Target, an ASCH domain-containing protein from the Patescibacteria group (possibly a single domain of it): MGEIITYKSSPISKYCQMKFGDGDRILISVARSGIKIVKLKWAGLVPSETIFQISTADLFSDNYKFARGRLTERSFALDMLDVFKEIFLKLDSLNEVKEELNLIFVK

Starting antibody Fv, with heavy and light chains each numbered sequentially: VH: EVQLVESGGGVVQPGRSLRLSCAASGFTFSDNGMHWVRQAPGRGLEWVAVISYDGSYKHYVDSVKGRFTISRDNSKNTLYLQMNSLRAEDTAVYFCASQLYPQLLALHYWGQGTLVTVSS VL: DIQMTQSPSSLSASVGDRVTITCRASQSISDYLNWYQQKPGKAPNLLIFAASTLQSGVPSRFSGSGSGTEFTLTISSLQPEDFAAYYCLQNWSLQRTFGQGTRLEIK

Structure prediction before any mutation:
């Protein structure tokens, strides 16, 4: 199962660092233009790989059935970070995270 | 708000030791990687060392390896730099800086610095 | 060790001028480059992170561009408070590396 190392939430930004049983770490963040998921190494000191990145516009467009009732693209991106967090908490590895993202965003 | 306050600088002779401290407040110190950066008088910035949030990883610029030790005490919200076998070229203002995740690995918060002068 | 070559080392300009400062990395660092401003006797201030993302509170006349090995900081219309030293920093590796710095002075 995933483990939350850091979770910070505000009306305008969210970030979550998670660690998995294989030792891999990711940072999920809402950036100015979207969601970014980055693999970290050295206990969070440096990046090693961009796992996933999507603009708020593309995320909103690609998932508009989930976007109903959301007023802004940023509000949706903030909510989707929490969705990703809850999904990834149930996973055992970074490879499973990559597979799950692939299933969600097959286009 | 967020404060990083360095202390322990001073004038010392070559070969001697000095311990710098950086007291942190206004953020969750134990969540963040911490760095030392130095600046010789009239010169540019030079990165010196980093320590991970839990102290499990440390890394140094080559010129200080074996002489300097970075450490932290998360219960006291304090970062340290033990400087042994000091040399004239170590003369600089030493800053501590915090790596915050909203700026993704950037050195966002900085202290005002403490001056270390190594001269005979 | 990643070398950061910053140019020019000094620059004289007038208020209202457009100024460009360049950093080159000895190897690809993706977009893991920050720009800092430092005024005499003060600690550096973060201007730009992730090559092009403006830090909160930084005026919109500042912009950053580039990825890989070539990066630029641009000030579109200089103001009196912009006369300072500027540094790039790569944060791709554990051993961070600053550029040599650029002193921006009043003409």
């Amino acid at each position: 199962m995933g483990e939350i190392i850091t979770y910070k939430s505000s009306p305008i930004s969210k970030y979550c660092q998670m660690k998995f049983g294989d030792g891999d770490r990711i940072l999920i963040s809402v950036a100015r233009s979207g969601i970014k998921i980055v693999k970290l190494k050295w206990a969070g000191l440096v990046p090693s790989e961009t796992i996933f990145q999507i603009s708020t516009a593309d995320l909103f467009s690609d998932n508009y059935k989930f976007a109903r009732g959301r007023l802004t693209e940023r509000s949706f991106a903030l909510d989707m970070l929490d969705v990703f967090k809850e999904i990834f908490l149930k996973l055992d590895s970074l490879n499973e995270v990559k597979e799950e993202l692939n299933l969600i965003f097959v286009k | 708000e967020v404060q990083l306050v360095e202390s322990g600088g001073g004038v010392v002779q070559p070969g001697r030791s000095l311990r710098l401290s950086c007291a942190a407040s206004g953020f969750t110190f134990s969540d963040n990687g911490m760095h030392w950066v130095r600046q010789a008088p009239g010169r540019g910035l030079e990165w010196v060392a980093v320590i991970s949030y839990d102290g499990s990883y440390k890394h140094y610029v080559d010129s200080v390896k074996g002489r300097f030790t970075i450490s932290r005490d998360n219960s006291k919200n304090t970062l340290y730099l033990q400087m042994n076998s000091l040399r004239a070229e170590d003369t600089a203002v030493y800053f501590c800086a915090s790596q915050l995740y909203p700026q993704l690995l950037a050195l966002h918060y900085w202290g005002q610095g403490t001056l270390v002068t190594v001269s005979s | 060790d990643i070398q950061m070559t910053q140019s020019p080392s000094s620059l004289s300009a007038s208020v209202g001028d457009r100024v460009t400062i360049t950093c080159r990395a000895s190897q690809s660092i993706s977009d893991y480059l920050n720009w800092y401003q430092q005024k005499p006797g003060k600690a550096p201030n973060l201007l730009i992170f992730a090559a092009s993302t403006l830090q909160s509170g930084v005026p919109s006349r500042f912009s950053g561009s580039g990825s890989g090995t070539e990066f630029t900081l641009t000030i579109s219309s200089l103001q009196p408070e912009d006369f300072a030293a500027y540094y790039c920093l790569q944060n791709w590796s554990l051993q961070r590396t600053f550029g040599q710095g650029t002193r921006l002075e009043i003409k």

The site was a face of target strands bearing Tyr15, Gln17, Arg25, Leu27 and Lys36, together with a largely hydrophobic loop and strand running from Trp42 to Pro47. Every structure and binding effect described here was predicted by computation, and none was measured.

The starting Fv served as the running best when heavy Ser52, in CDR-H2, was swapped to Phe. The serine had rested against target Leu45. This mutant was predicted to bind far worse, and it had no reliable placement on the target. A phenyl ring probably needed more room than the serine had occupied.

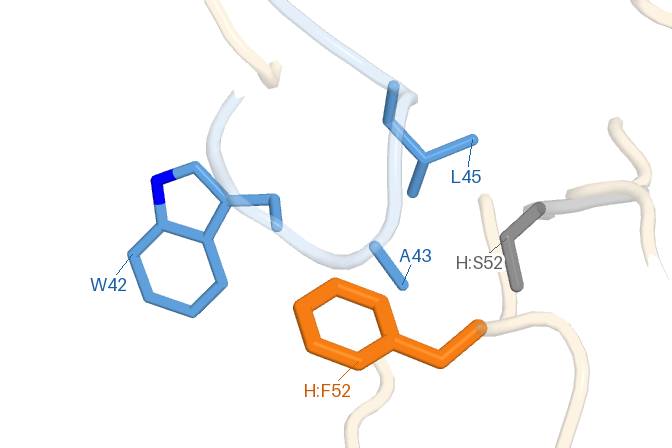
Heavy Ser52 to Phe near target Trp42, Ala43 and Leu45, with the old side chain gray, the new one orange and target residues blue. Dashes in these pictures mark polar contacts in a single prediction; some don't hold up in repeat predictions, and the text doesn't count them.

Heavy Gly55 to Ser, light Ser30 to Asn and light Gln95 to Pro were tried together. None of the old residues had touched the target consistently. The mutant came out far ahead in the prediction and became the running best, with all three swaps carried forward. Light Asn30 just grazed target Thr50, while the other two remained out of steady contact, so contacts did not explain the gain. Proline is common at this point in kappa CDR-L3 loops and may have steadied the loop, but no swap could be credited alone.

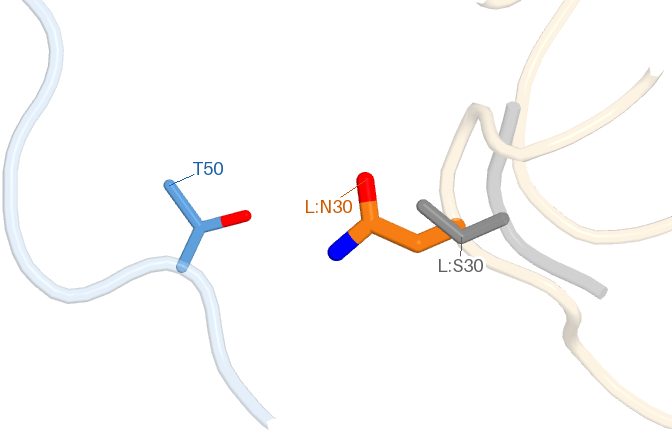
Light Ser30 to Asn beside target Thr50.

Another mutant combined heavy Tyr101 to Phe, light Ser93 to Lys and light Leu94 to Tyr. In CDR-H3, Tyr101 had lain against target Tyr15, Gln17 and Leu27 and hydrogen-bonded to Gln17. In CDR-L3, Ser93 had brushed target Val46, and Leu94 had nestled against Trp42, Leu45 and Val46. Predicted binding was far worse, with no dependable pose. The lost hydroxyl, the added charge or the bulkier ring at light 94 could each have contributed.

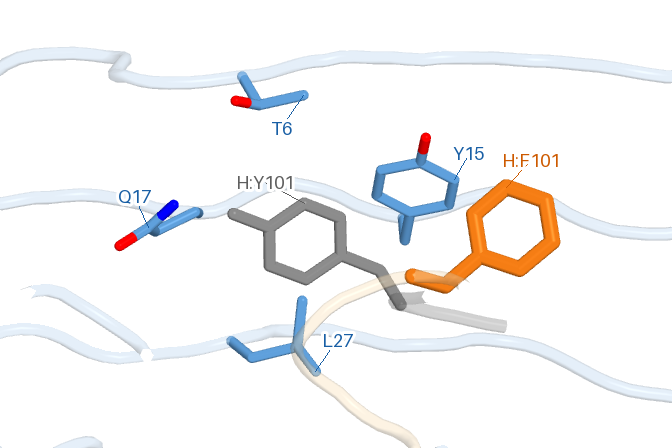
Heavy Tyr101 to Phe, overlaid on the earlier design's pose, with target Thr6, Tyr15, Gln17 and Leu27.

Heavy Gly33 to Ala added a methyl group in CDR-H1, where the glycine had only skimmed target Leu45. The prediction put this mutant far behind. Alanine also skimmed Leu45, but heavy Gln99 lost its packing there and light Trp92 lost target Ser48. Even a methyl may have been enough to disturb the fit around Leu45.

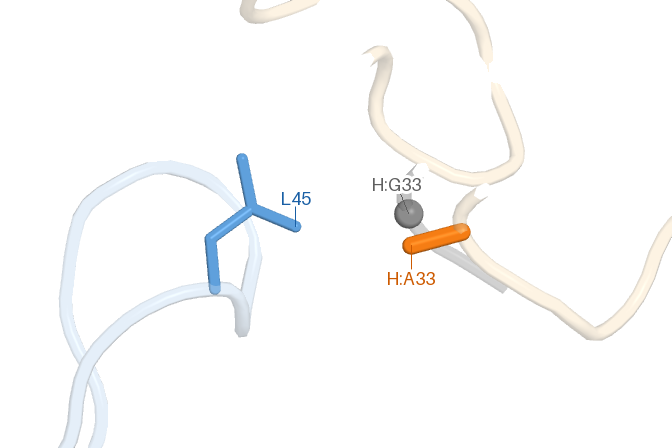
Heavy Gly33 to Ala next to target Leu45.

Heavy Tyr101 to His put a smaller, polar ring in place of the one that spanned target Tyr15, Gln17 and Leu27. It was predicted to bind far worse. Histidine kept only Tyr15. Heavy Gln99 gained a hydrogen bond to the target Leu45 backbone, but heavy Tyr53 left target Ile5 and light Trp92 left Ser48. The shorter side chain apparently could not reproduce tyrosine's bond to Gln17.

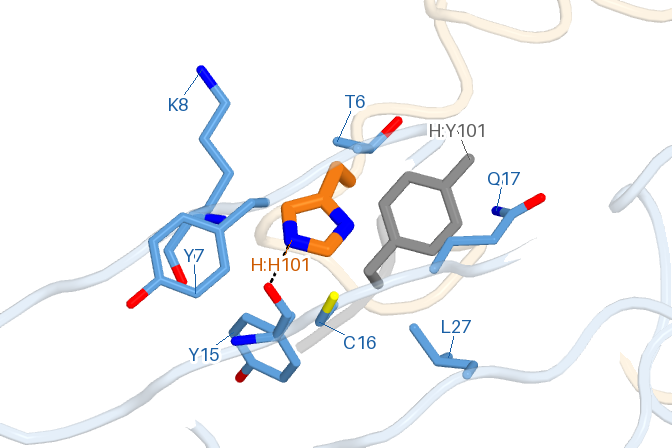
Heavy Tyr101 to His among target residues including Tyr15, Gln17 and Leu27.

Light Asn30 to Asp changed a CDR-L1 residue that had grazed target Thr50. The mutant fell behind in the prediction. Aspartate grazed Thr50 too, and heavy Gln99 gained the Leu45 backbone bond, but light Trp92 lost target Ser48 and light Leu94 lost Leu45. A second negative charge beside light Asp31 may have unsettled the loop.

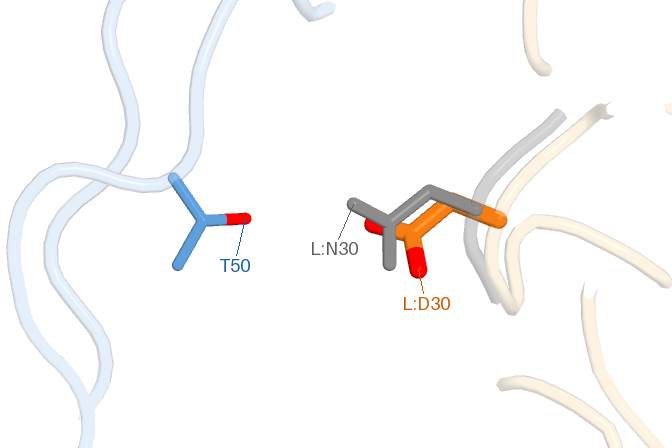
Light Asn30 to Asp beside target Thr50.

Heavy Leu105, a CDR-H3 residue resting on target Val46, was swapped to Ile. Binding was predicted to be worse. Isoleucine made no lasting contact. Heavy Gln99 stopped packing on target Leu45 and moved its backbone hydrogen bond from Gly44 to Leu45, heavy Leu104 picked up Leu27, and light Trp92 lost Ser48. Since the two side chains are isomers, shape was the likely issue: isoleucine branches closer to the backbone.

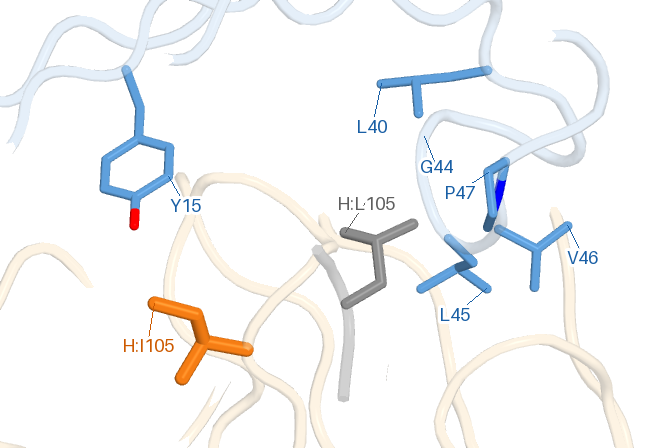
Heavy Leu105 to Ile near target Tyr15, Leu40 and Gly44 through Pro47.

Heavy Tyr101 to Phe was then tried alone, removing the hydroxyl that bonded to target Gln17. This mutant came out far behind in the prediction. The ring still covered Tyr15, Gln17 and Leu27, but the hydrogen bond was gone, and light Leu94 slipped off target Leu45. The hydroxyl therefore seemed important in itself, and its loss could have accounted for much of the earlier combined mutant's setback.

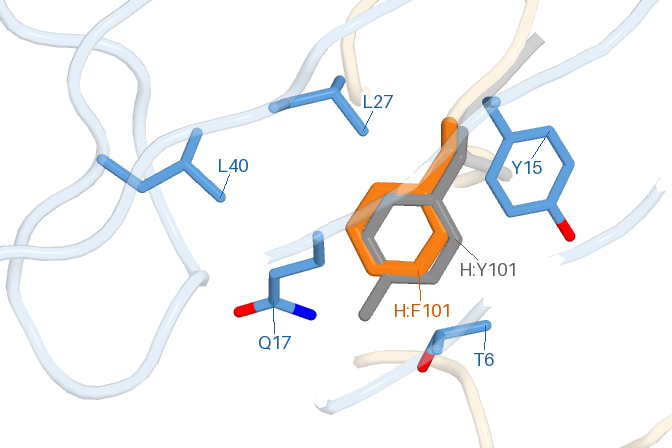
Heavy Tyr101 to Phe with target Thr6, Tyr15, Gln17, Leu27 and Leu40.

Heavy Gly33 to Leu, heavy Ser56 to Arg and light Ser93 to Lys came as a set. The old residues had made glancing contact with target Leu45, Ala43 and Val46, respectively. The mutant was predicted to bind far worse, and no trustworthy complex emerged. Crowding at heavy 33 would agree with the alanine result, though the two long, charged side chains could not be ruled out.

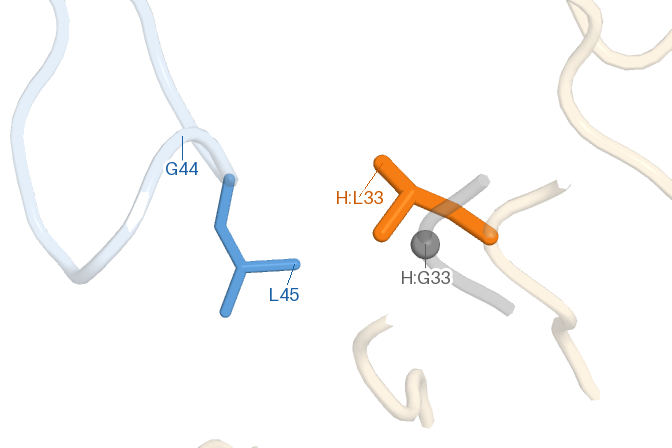
Heavy Gly33 to Leu near target Gly44 and Leu45.

Heavy Tyr101 to Glu placed an acid where the ring had met target Tyr15, Gln17 and Leu27. The prediction had it behind the running best. Glutamate touched only Tyr15, and light Trp92 lost target Ser48. Although glutamate can accept hydrogen bonds, it made none to Gln17, which suggested that polarity was not enough without the right geometry.

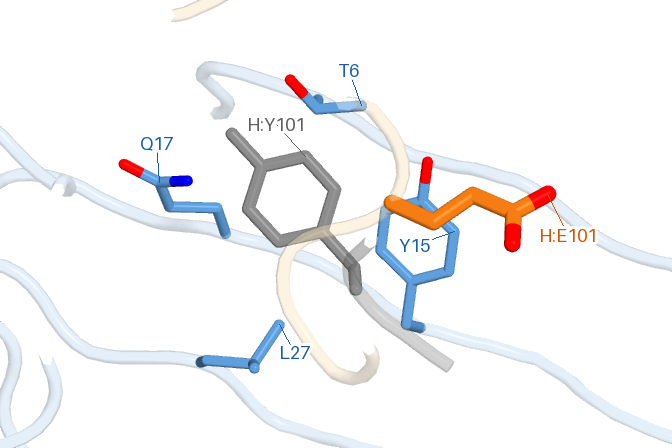
Heavy Tyr101 to Glu with target Thr6, Tyr15, Gln17 and Leu27.

Heavy Tyr101 to Val replaced that same ring and its Gln17 bond with a short hydrophobic group. Predicted binding was worse. Valine kept target Tyr15 and Leu27 but not Gln17. Heavy Tyr57 gained a hydrogen bond to target Trp42, heavy Gln99 switched from the Gly44 backbone to that of Leu45, and light Leu94 lost Leu45. The missing Gln17 bond was common to every replacement here and was the likeliest cause, though contacts did not explain why Val and Glu cost less than Phe and His.

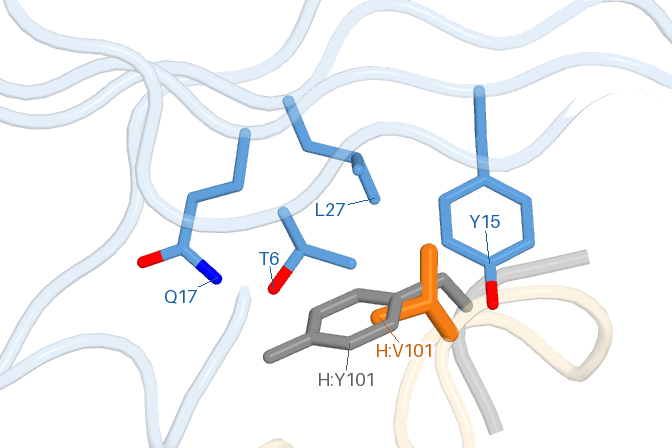
Heavy Tyr101 to Val with target Thr6, Tyr15, Gln17 and Leu27.

Heavy Ser52 to Tyr returned to the serine lying against target Leu45. The mutant landed far behind in the prediction and found no convincing pose. Restoring a hydroxyl on the end of a ring did not help, again pointing to size.

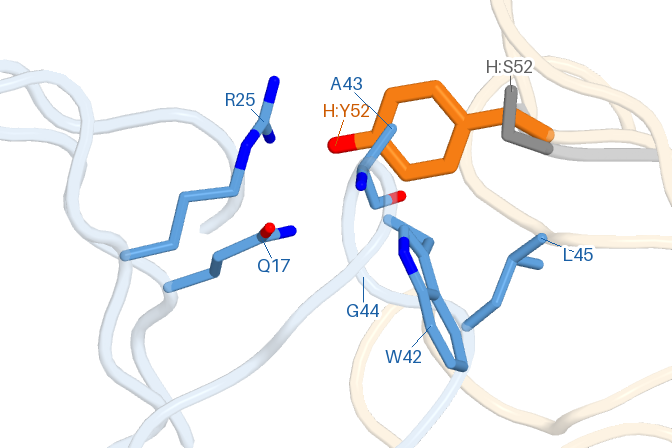
Heavy Ser52 to Tyr, overlaid on the earlier design's pose, with target Gln17, Arg25 and Trp42 through Leu45.

Light Arg96 to Tyr altered the CDR-L3 residue that hydrogen-bonded to the backbone of target Leu45. It was predicted to bind far worse. Tyrosine kept that bond and added packing on Val46, and heavy Leu104 reached target Lys36. However, heavy Gln99 again shifted from Gly44 to Leu45, and light Leu94 lost Leu45. The rigid ring may have displaced its neighbours, though the contacts hardly explained so large a drop.

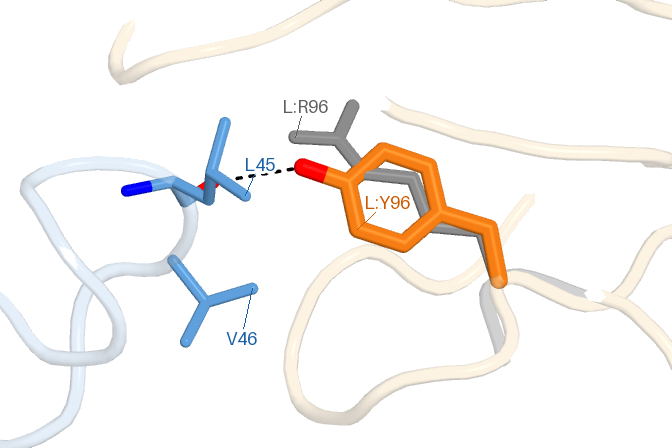
Light Arg96 to Tyr beside target Leu45 and Val46.

Heavy Asp31 to Asn, heavy Ser52 to Val and light Leu94 to Val were introduced together. Asp31 had formed a salt bridge with target Lys8, Ser52 had touched Leu45, and Leu94 had lain against Trp42, Leu45 and Val46. The prediction left this mutant far behind, without a credible placement. Removing the charge, enlarging heavy 52 and shortening light 94 were all plausible causes that could not be separated.

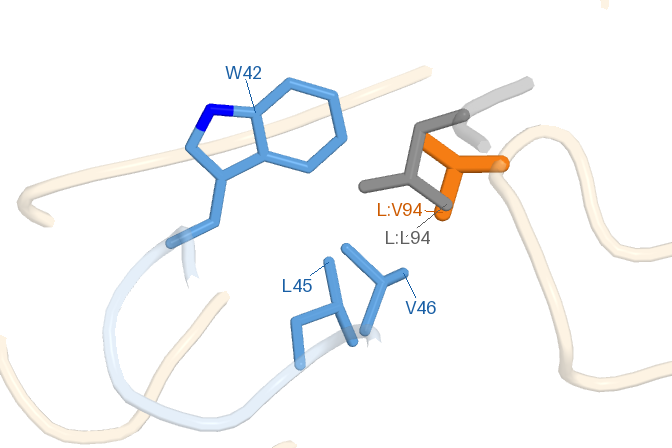
Light Leu94 to Val with target Trp42, Leu45 and Val46.

Heavy Ser52 to Leu offered an aliphatic partner to target Leu45, which the serine had touched. Binding was predicted to be far worse, and the pose was unreliable. Every mutant with a larger residue here had fared this way, so limited space seemed to outweigh any hydrophobic match.

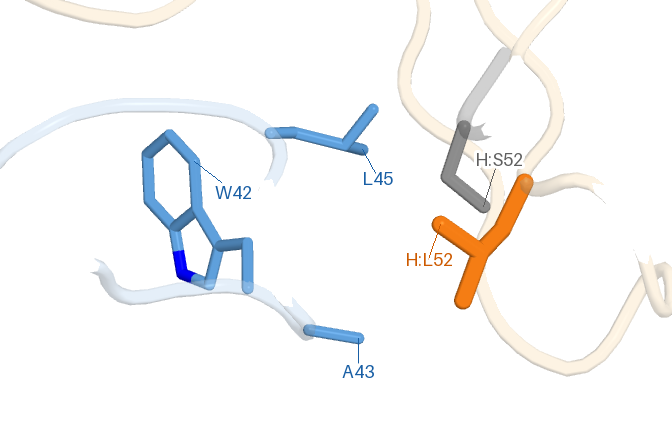
Heavy Ser52 to Leu near target Trp42, Ala43 and Leu45.

Heavy Leu100 to Gln changed a CDR-H3 residue with no consistent target contact. The mutant came out ahead in the prediction and became the running best. Glutamine stayed clear of the target as well, so contacts offered no explanation. A polar side chain may simply have suited this part of the loop.

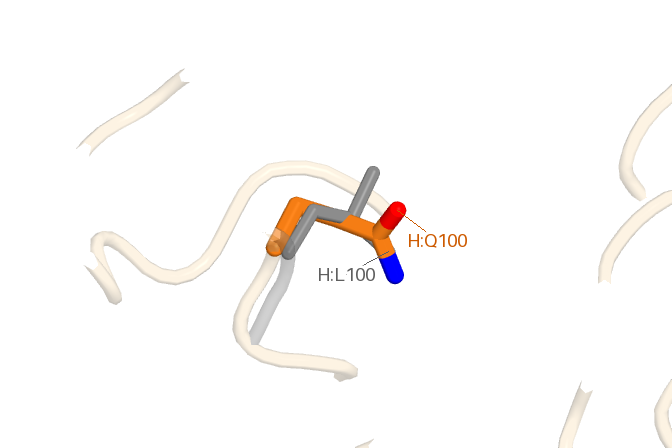
Heavy Leu100 to Gln, with no target residue near enough to be drawn.

With Gln100 retained, heavy Pro102, which had leaned on target Tyr15, was swapped to Glu. This mutant was predicted to bind better and took over as the running best. Glutamate kept Tyr15 while packing against and hydrogen-bonding to target Ser13. Heavy Tyr101 gained packing on Gln17, whereas heavy Thr28 lost a hydrogen bond to target Lys8 and heavy Tyr53 lost packing on Arg25. The longer side chain probably helped by reaching a polar partner that proline could not bond to.

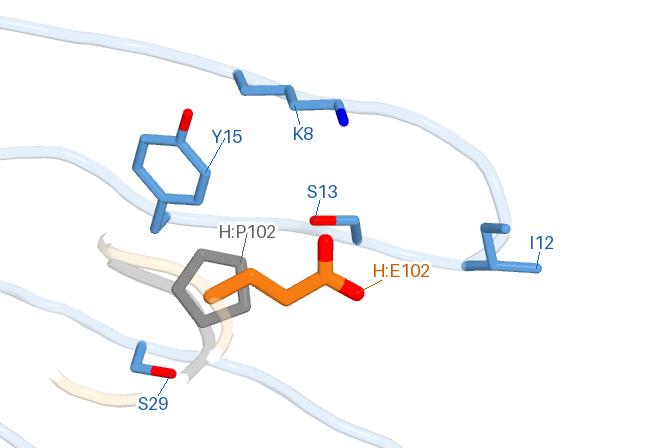
Heavy Pro102 to Glu with target Lys8, Ile12, Ser13, Tyr15 and Ser29.

That mutant was the best overall, with a confidently modelled interface and far better predicted binding than the start. It carried heavy Gly55 to Ser, Leu100 to Gln and Pro102 to Glu, plus light Ser30 to Asn and Gln95 to Pro.

Final Fv: VH: EVQLVESGGGVVQPGRSLRLSCAASGFTFSDNGMHWVRQAPGRGLEWVAVISYDSSYKHYVDSVKGRFTISRDNSKNTLYLQMNSLRAEDTAVYFCASQQYEQLLALHYWGQGTLVTVSS VL: DIQMTQSPSSLSASVGDRVTITCRASQSINDYLNWYQQKPGKAPNLLIFAASTLQSGVPSRFSGSGSGTEFTLTISSLQPEDFAAYYCLQNWSLPRTFGQGTRLEIK

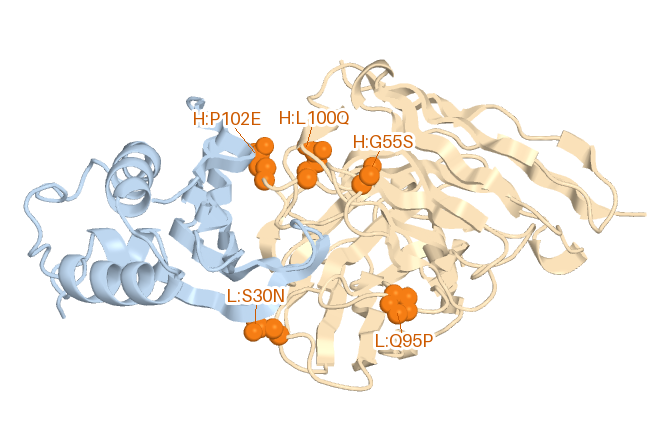
The whole final complex, with the target pale blue, the binder pale orange and side chains that differ from the start as orange spheres.

Overall, the predictions favored a close fit around target Trp42 to Pro47. That meant small residues at heavy Gly33 and Ser52, leucine at heavy 105 against Val46, and arginine at light 96 bonding to the Leu45 backbone. The favored designs also kept heavy Gln99 bonded to the Gly44 backbone, with heavy Val50, Tyr53 and Tyr57 and light Tyr32, Trp92 and Leu94 packed along this stretch, although none of these was tested alone. Neither was light Asp31, which kept its salt bridge to target Lys36.

On the strand face, the predictions favored tyrosine at heavy 101, with its ring over Tyr15 and Leu27 and its hydroxyl on Gln17, and glutamate at heavy 102 reaching Ser13. Away from the main contacts, they favored glutamine at heavy 100 and, as a group, heavy Ser55 with light Asn30 and Pro95. They disfavored added bulk at heavy 33 or 52, every replacement tried for heavy Tyr101, isoleucine at heavy 105, tyrosine at light 96 and aspartate at light 30.